# Reviewing a minibinder against chromophore lyase CpcS/CpeS

The target was the chromophore lyase CpcS/CpeS from Oscillatoriophycideae.

Target sequence: MDIQEFINLCAGKWFSQRTSYQLAAQKVANNKAEITIDLLAADAADVVQLCLENNCQSHTSLGGWKATWDNSVDYGQPKKIGSSYLVWLPSQNAWQGKLITSDGKSASLGEYHLRSDQALTLTIEDNHHRIEERIWFASPNLRLRTSIIQSASGDRQTVFYSEIRKMVASK

Starting binder sequence: MSEEELFERLVRFYREGEYLRVHAELLMFALRNGLDAEELLERFEEALREKGGDPEDKLFRLYMKAYPKTVKYIREYMQ

Structure prediction before any mutation:
Amino acid sequence: MDIQEFINLCAGKWFSQRTSYQLAAQKVANNKAEITIDLLAADAADVVQLCLENNCQSHTSLGGWKATWDNSVDYGQPKKIGSSYLVWLPSQNAWQGKLITSDGKSASLGEYHLRSDQALTLTIEDNHHRIEERIWFASPNLRLRTSIIQSASGDRQTVFYSEIRKMVASK
Amino acid sequence: MSEEELFERLVRFYREGEYLRVHAELLMFALRNGLDAEELLERFEEALREKGGDPEDKLFRLYMKAYPKTVKYIREYMQ
């Protein structure tokens, strides 16, 4: 599977479950959310704007996506709804490149690498955190992720995700 | 928590279809206690069979295919 096929497979609506561990504090948390990933063409306004703001040429991108999460399915938890953008900036190497992420307030730069084992590695760093995430498909409808989040203080959190594709109502 | 107590907890998660939690808790227990994660998984699969589960269940195996990748990933970044 090439990077474009991988990105395309991420698109859709997902029931996402996560289990997070803060090793130093021995804390465990379990959460759920609905996540929607909508693909954006390279000429989409949001992609063009993000590229412009980061001195990149949007026409050289693979486009991007908008990810929206909604934790309403997680009864008893404070409501958390949000979105973020991601733009894929390929290199001469077909398997890796740069990325731009944005939560609408600030942008972060990162890298991606689709390895031969069909796992996509994302590395994102900003002033507060370094995030390394691996993403792979156990099947087209089962997306798995493992993230290591290291704060500026050195605190480390490991997060495991299981994301099951939600079926659109068929006709 | 002992390994046996862990396995009893994980069999409950298996029966509920919470395979992410089985995967995550096995790995984190191994890391916390300095155990070989692959050997721990093998012992859990044996315990699961003894308690009437099926580690060859197709959906369960899809999650467990991720286990070697996750172990390799965590070891790579924990050094």
């Amino acid at each position: 599977m090439d990077i474009q096929e991988f990105i395309n497979l991420c698109a859709g609506k997902w029931f996402s479950q996560r289990t997070s561990y803060q090793l130093a504090a021995q804390k465990v948390a379990n959460n759920k959310a609905e996540i929607t990933i909508d693909l954006l063409a390279a000429d989409a306004a949001d992609v063009v704007q993000l590229c412009l703001e980061n001195n990149c040429q949007s026409h050289t991108s693979l486009g991007g996506w908008k990810a929206t999460w909604d934790n309403s399915v997680d009864y008893g938890q404070p409501k958390k709804i949000g979105s973020s953008y991601l733009v894929w900036l390929p290199s001469q190497n077909a398997w890796q490149g740069k990325l731009i992420t944005s939560d609408g307030k600030s942008a972060s730069l990162g890298e991606y690498h689709l390895r031969s084992d069909q796992a996509l590695t994302l590395t994102i760093e900003d002033n507060h955190h370094r995030i390394e995430e691996r993403i792979w498909f156990a099947s087209p409808n089962l997306r798995l992720r493992t993230s290591i989040i290291q704060s500026a203080s050195g605190d480390r959190q490991t997060v495991f995700y299981s994301e099951i594709r939600k079926m659109v109502a068929s006709k | 928590m002992s390994e046996e107590e862990l396995f009893e907890r994980l069999v409950r998660f298996y029966r509920e279809g919470e395979y992410l939690r089985v995967h995550a808790e096995l790995l984190m227990f191994a890391l916390r206690n300095g155990l070989d994660a692959e050997e721990l998984l093998e012992r859990f699969e044996e315990a699961l069979r003894e308690k009437g589960g099926d580690p060859e269940d197709k959906l369960f195996r899809l999650y467990m295919k991720a286990y070697p990748k996750t172990v390799k990933y965590i070891r790579e970044y924990m050094q």

The structures and binding effects described here, however plausible, were computed rather than measured.

## The binder's contact helices

The first mutant, A66L/Y73K, changed helix 4 of the starting design. Binder A66 rested on target W136, while binder Y73 lay against target E132, R134, T146 and I148 and hydrogen-bonded to the E132 backbone. Incorporating the pair was predicted to reduce affinity sharply, so the starting design remained the parent. No reliable bound structure emerged. Trading a broad ring for a positive charge near target R134 may have hurt, as may the larger nonpolar group at 66.

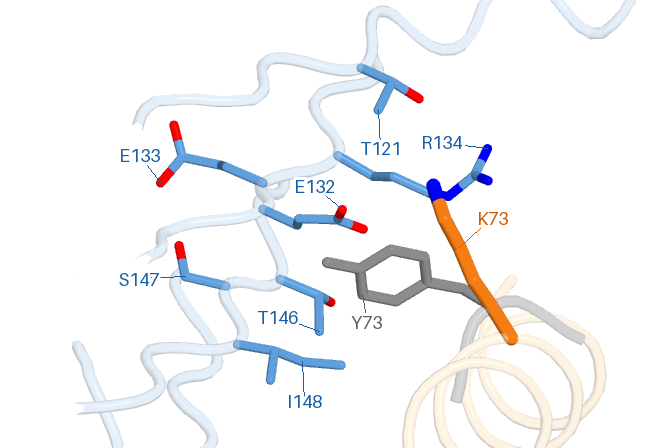
Y73K laid onto the parent's pose near target E132, R134, T146 and I148, with the old side chain gray, the new one orange and target residues blue. Only one of the repeated predictions is pictured each time, with dashes for its possible hydrogen bonds; a bond that most other predictions lack is treated as absent in the text.

A24M replaced a helix 2 alanine that sat against target Y21 and F160. Carrying it, the modelled complex appeared far less stable than the parent. The mutant could not be placed on the target with confidence, which suggested that the space beside these rings was too small for methionine.

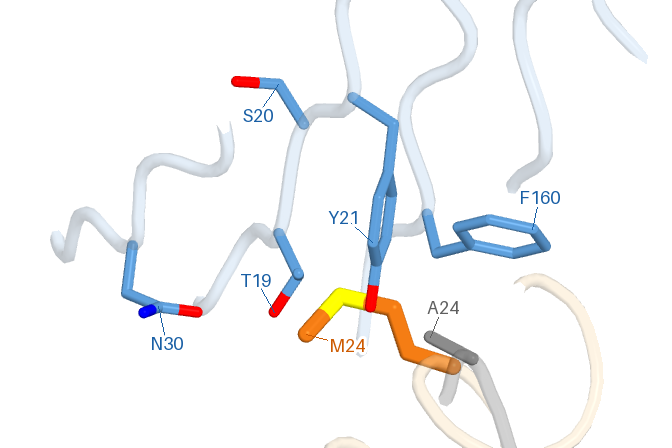
A24M laid onto the parent's pose, with target T19, Y21 and F160.

L27R/Y77Q altered both helices: binder L27 touched target F160, and binder Y77 touched target E132 and I148. Per the model, binding moved steeply downward from the parent. Again there was no trustworthy pose. Both mutations put polar groups against hydrophobic target side chains, a plausible cost, but their effects could not be separated.

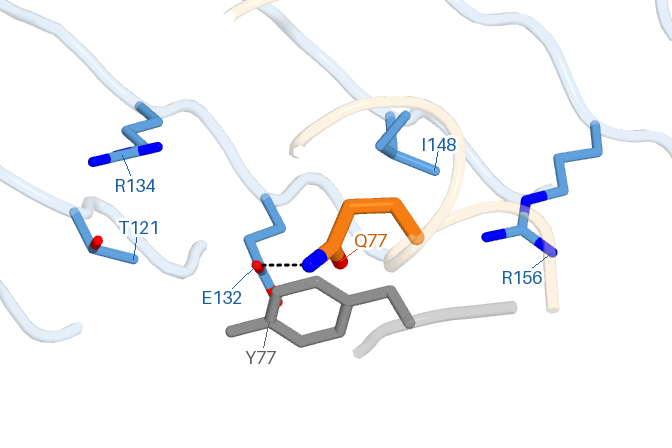
Y77Q with target E132, R134, I148 and R156.

## Around target F160 and S162

H23M changed a helix 2 histidine that leaned on target F160. With methionine present, the binder's hold was predicted to tighten, and this mutant became the parent. M23 only grazed F160, while binder L62 gained contact with target L142. Removing a polar ring from a hydrophobic region may have helped, though the local contacts did not explain the gain.

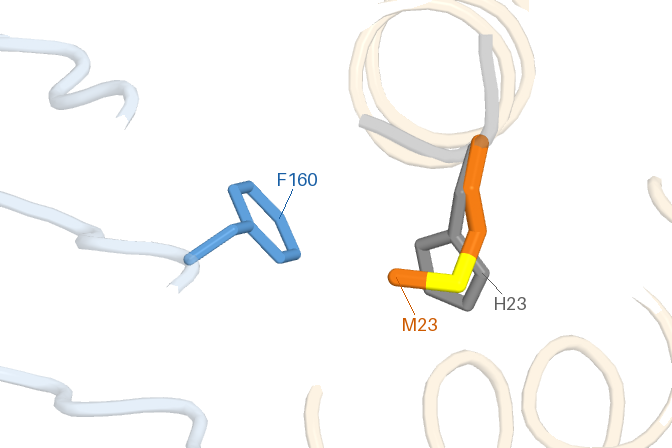
H23M beside target F160.

L27V shortened the binder leucine one turn along, which also met target F160. Incorporating it was predicted to boost affinity greatly, making H23M/L27V the parent. V27 still reached F160, binder M23 now settled against that ring, and binder E25 gained a hydrogen bond to target Y21. The compact valine probably let helix 2 seat more closely on the target's strands.

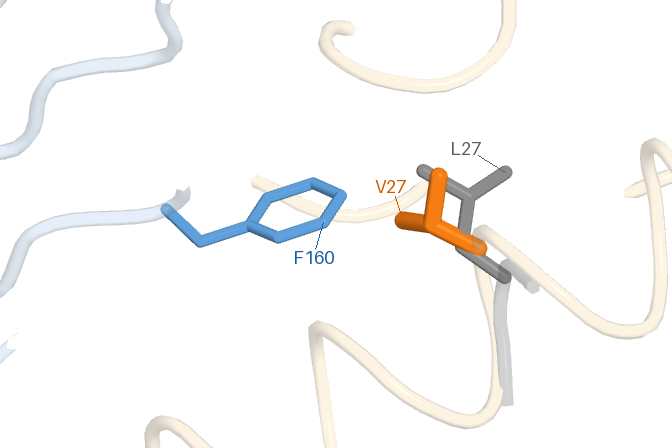
L27V beside target F160.

In L20Q/Y63F, both binder positions bordered target S162. L20 also touched target Q17, R18, F160 and Y161, while Y63 touched target L142 and L144 and hydrogen-bonded to S162. Carrying both mutations, the computed complex appeared much less stable than the parent. Q20 formed hydrogen bonds to target T19 and the F160 backbone but gave up most of leucine's packing, and F63 lost the S162 bond and the L144 contact. Binder A24 and E25 also lost contacts with target Y21. The new polar bonds apparently could not repay these losses, though neither mutation could be blamed alone.

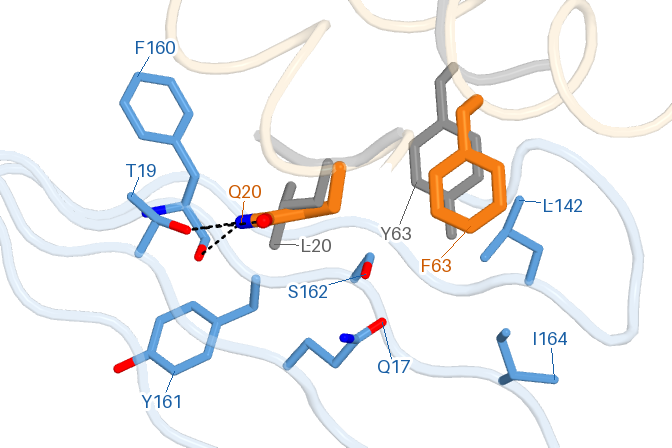
L20Q/Y63F with target Q17, T19, L142, F160 and S162.

L20F put an aromatic ring in place of the same leucine, among target Q17, R18 and F160 through S162. Per the model, binding fell far below that of the parent. F20 touched the same residues, but binder R21 lost target N30, and binder A24 and E25 lost contacts with target Y21. The ring may have displaced helix 2, a cost that new contacts along helix 4 did not offset.

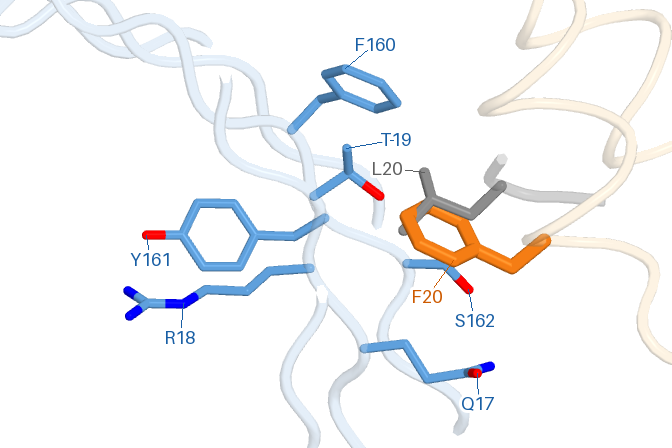
L20F with target Q17, R18, F160, Y161 and S162.

## Helix 4 over target R134

Y73P replaced the binder tyrosine that spanned target E132, R134, T146 and I148. With proline there, the hold on the target was expected to loosen severely relative to the parent. P73 kept only R134, and binder T70 lost target T146. Proline offers little surface and lacks the backbone NH that a helix uses for hydrogen bonding, so both packing and helix shape probably suffered.

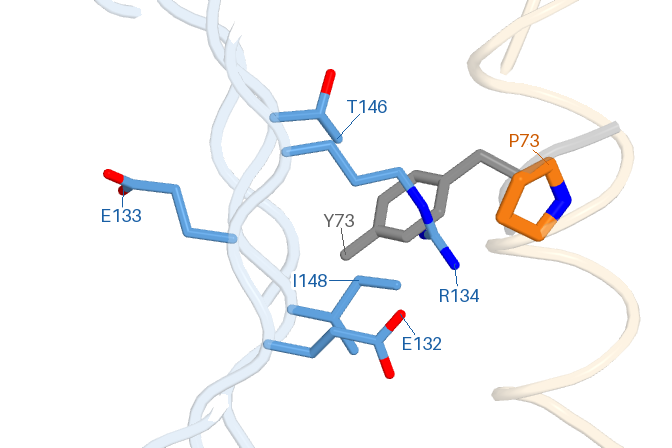
Y73P with target E132, R134, T146 and I148.

Y73L exchanged that same tyrosine, with its bond to the target E132 backbone, for a branched aliphatic residue. Incorporating it was predicted to reduce affinity, and the parent was kept. L73 touched target R134 and W136 and made a backbone hydrogen bond to R134, but no longer reached E132, T146 or I148. Hydrophobicity alone seemed insufficient without the reach of a ring.

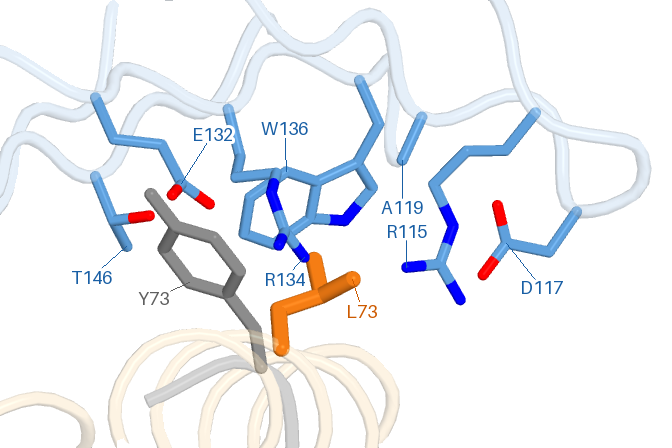
Y73L with target E132, R134, W136 and T146.

A66N/Y73F changed the binder alanine on target W136 and removed the hydroxyl from the tyrosine bonded to target E132. Carrying these, the modelled complex appeared more stable than the parent, and H23M/L27V/A66N/Y73F took its place. N66 hydrogen-bonded to target R134 and touched W136 and L144. F73 lost the backbone bond but kept the tyrosine's packing and added target E133, while binder M28 gained target T158. The hydroxyl therefore looked dispensable in this setting, although the credit belonged to the pair.

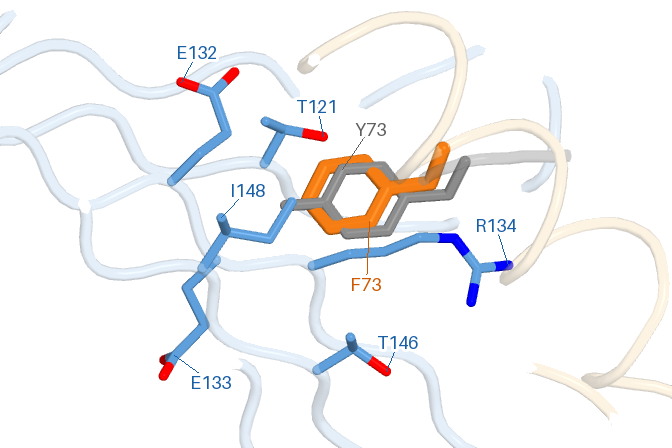
Y73F with target E132, E133, R134, T146 and I148.

## The hydrophobic center and its margins

A24V/A47L enlarged two binder alanines: A24, against target Y21 and F160, and A47 on helix 3, which had no lasting target contact. Per the model, binding moved sharply downward from the new parent. V24 added target T19, but binder E25 lost Y21 and binder M23 lost F160. L47 stayed out of the interface. Crowding at 24 would agree with A24M, although an effect of L47 on the binder's fold could not be excluded.

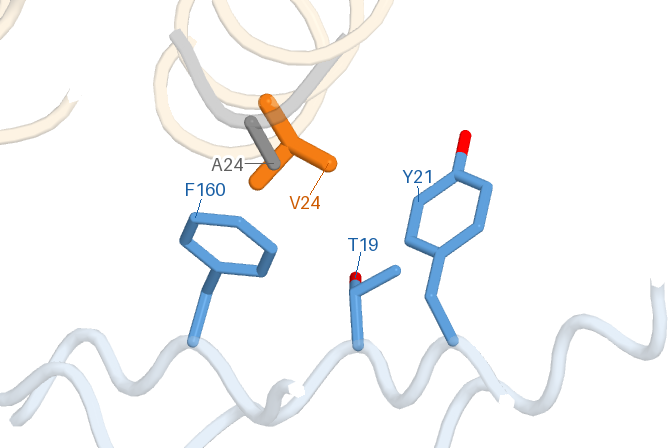
A24V with target T19, Y21 and F160.

L59S changed a helix 4 leucine that just brushed target L142. With serine present, the binder's predicted hold stayed about the same, and the mutation was not carried forward. S59 made no persistent contact, suggesting that this marginal position contributed little.

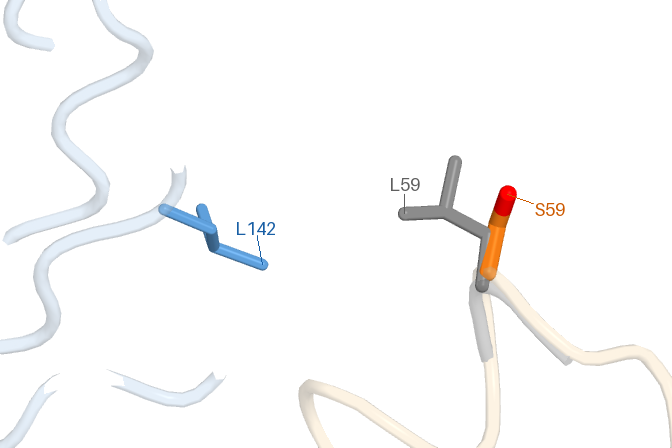
L59S near target L142.

I74W replaced a binder isoleucine nestled among target T146, I148 and F160. Incorporating it was predicted to cut affinity far below the parent's. No dependable pose was obtained, so the cause was uncertain, but the indole was probably too large for the space.

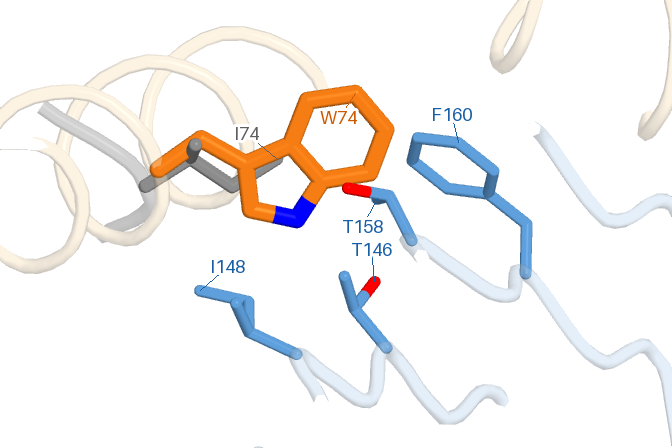
I74W laid onto the parent's pose, with target T146, I148, T158 and F160.

V27M/N66L changed the binder valine on target F160 and the asparagine that bonded to target R134 and touched W136 and L144. Carrying the pair, the computed complex appeared far less stable than the parent. M27 kept F160, but binder M23, E25 and M28 each lost packing. L66 touched target W136, A138 and L144 without the R134 bond. A longer residue at 27 may have undone the seating that valine allowed, and the missing bond may have added to the cost.

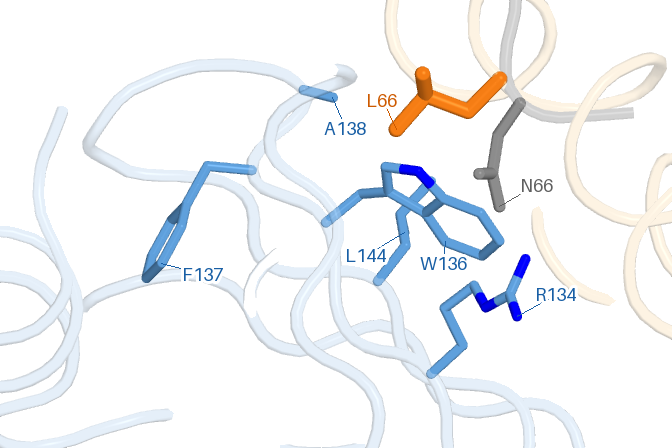
N66L with target R134, W136, A138 and L144.

## The aromatic residues of helix 4

Y77L replaced the binder tyrosine lying against target E132 and I148. Per the model, binding moved neither clearly up nor down, and the parent stayed. L77 kept I148 and traded E132 for target R134, with mixed gains and losses elsewhere. A ring seemed unnecessary here so long as I148 remained covered.

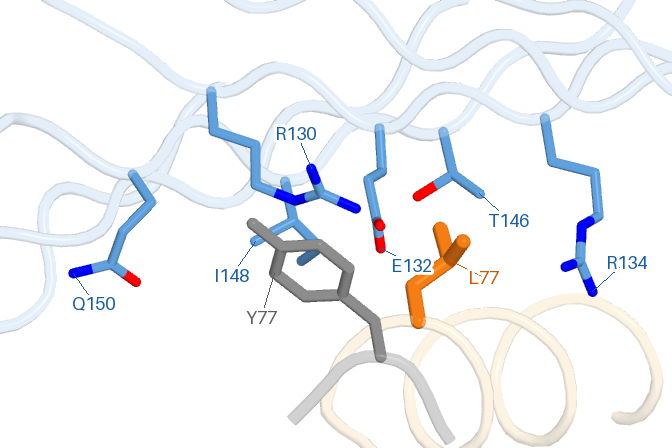
Y77L with target E132, R134 and I148.

F73Q put an amide in place of the binder ring covering target E132, E133, R134, T146 and I148. With glutamine present, the hold was predicted to loosen greatly compared with the parent. The mutant had no convincing bound arrangement. As with the earlier substitutions at 73, the likeliest reading was that this patch favored a broad, flat side chain.

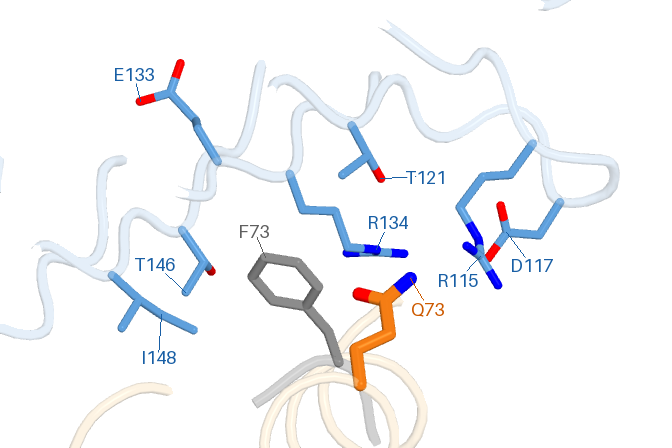
F73Q laid onto the parent's pose, with target E133, R134, T146 and I148.

E25D/Y77H shortened the binder glutamate that touched and hydrogen-bonded to target Y21, and changed the tyrosine on target E132 and I148. Incorporating both was predicted to leave affinity essentially unaltered, so neither was adopted. D25 still bonded to Y21, and H77 kept the tyrosine's packing while adding a hydrogen bond to E132. Both replacements probably preserved the old roles, though opposing effects could have cancelled.

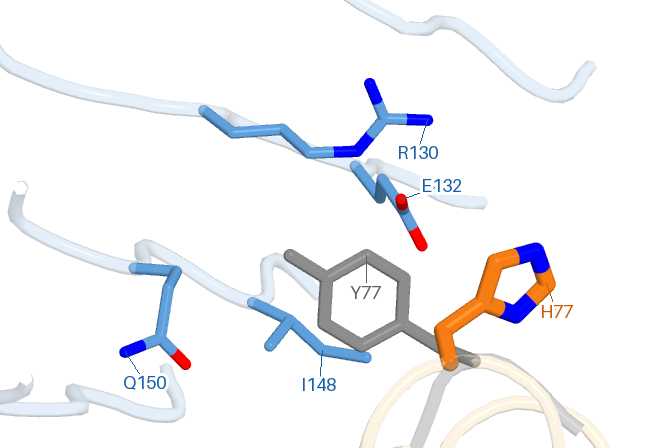
Y77H with target R130, E132, I148 and Q150.

Y63H changed the binder tyrosine that lay on target L142 and L144 and bonded to S162. Carrying it, the modelled complex appeared much less stable than the parent. H63 kept the S162 bond and L142 but lost L144, and binder N66 lost both L144 and its bond to target R134. The hydrogen bond was apparently not enough without the larger, more hydrophobic ring.

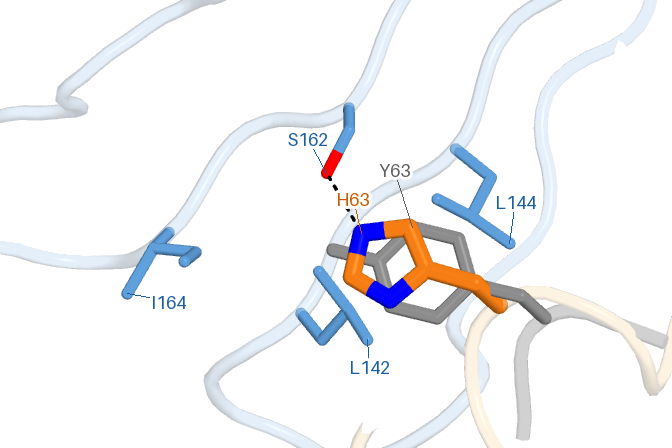
Y63H with target L142, L144, S162 and I164.

## The whole interface

The best design overall was H23M/L27V/A66N/Y73F. It had a confidently modelled interface and was predicted to bind far better than the starting design.

Final binder sequence: MSEEELFERLVRFYREGEYLRVMAELVMFALRNGLDAEELLERFEEALREKGGDPEDKLFRLYMKNYPKTVKFIREYMQ

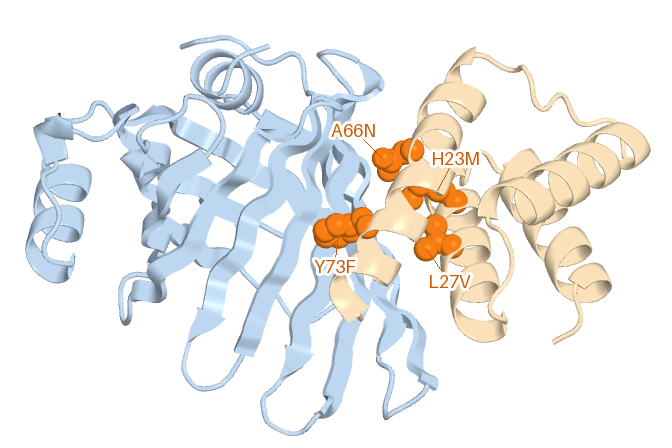
The final complex, with the target pale blue, the binder pale orange and the side chains that differ from the start as orange spheres.

On binder helix 2, the predictions favored closely fitted nonpolar side chains around target F160 and Y21: leucine at 20, methionine at 23, alanine at 24 and valine at 27. Binder M28 extended this packing, and an acidic residue at 25 supplied a hydrogen bond to target Y21.

On helix 4, they favored tyrosine at 63 to span target L142, L144 and S162, and isoleucine at 74 among target T146, I148 and F160. Binder position 73 did best with an aromatic ring over target E132, R134, T146 and I148, particularly phenylalanine paired with an asparagine at 66 that bonded to R134. There was more freedom at binder 59, which accepted serine, and at 77, which accepted leucine or, alongside E25D, histidine.

The predictions argued against extra bulk at binder 20, 24 and 74, histidine at 63, loss of the ring at 73 and, less certainly, long or charged side chains at 27 and leucine at 66. Several mutants kept or added contacts at the mutated site yet fared worse as their neighbors lost theirs, so the favored side chains seemed to be those that let both helices stay seated on the target's strands.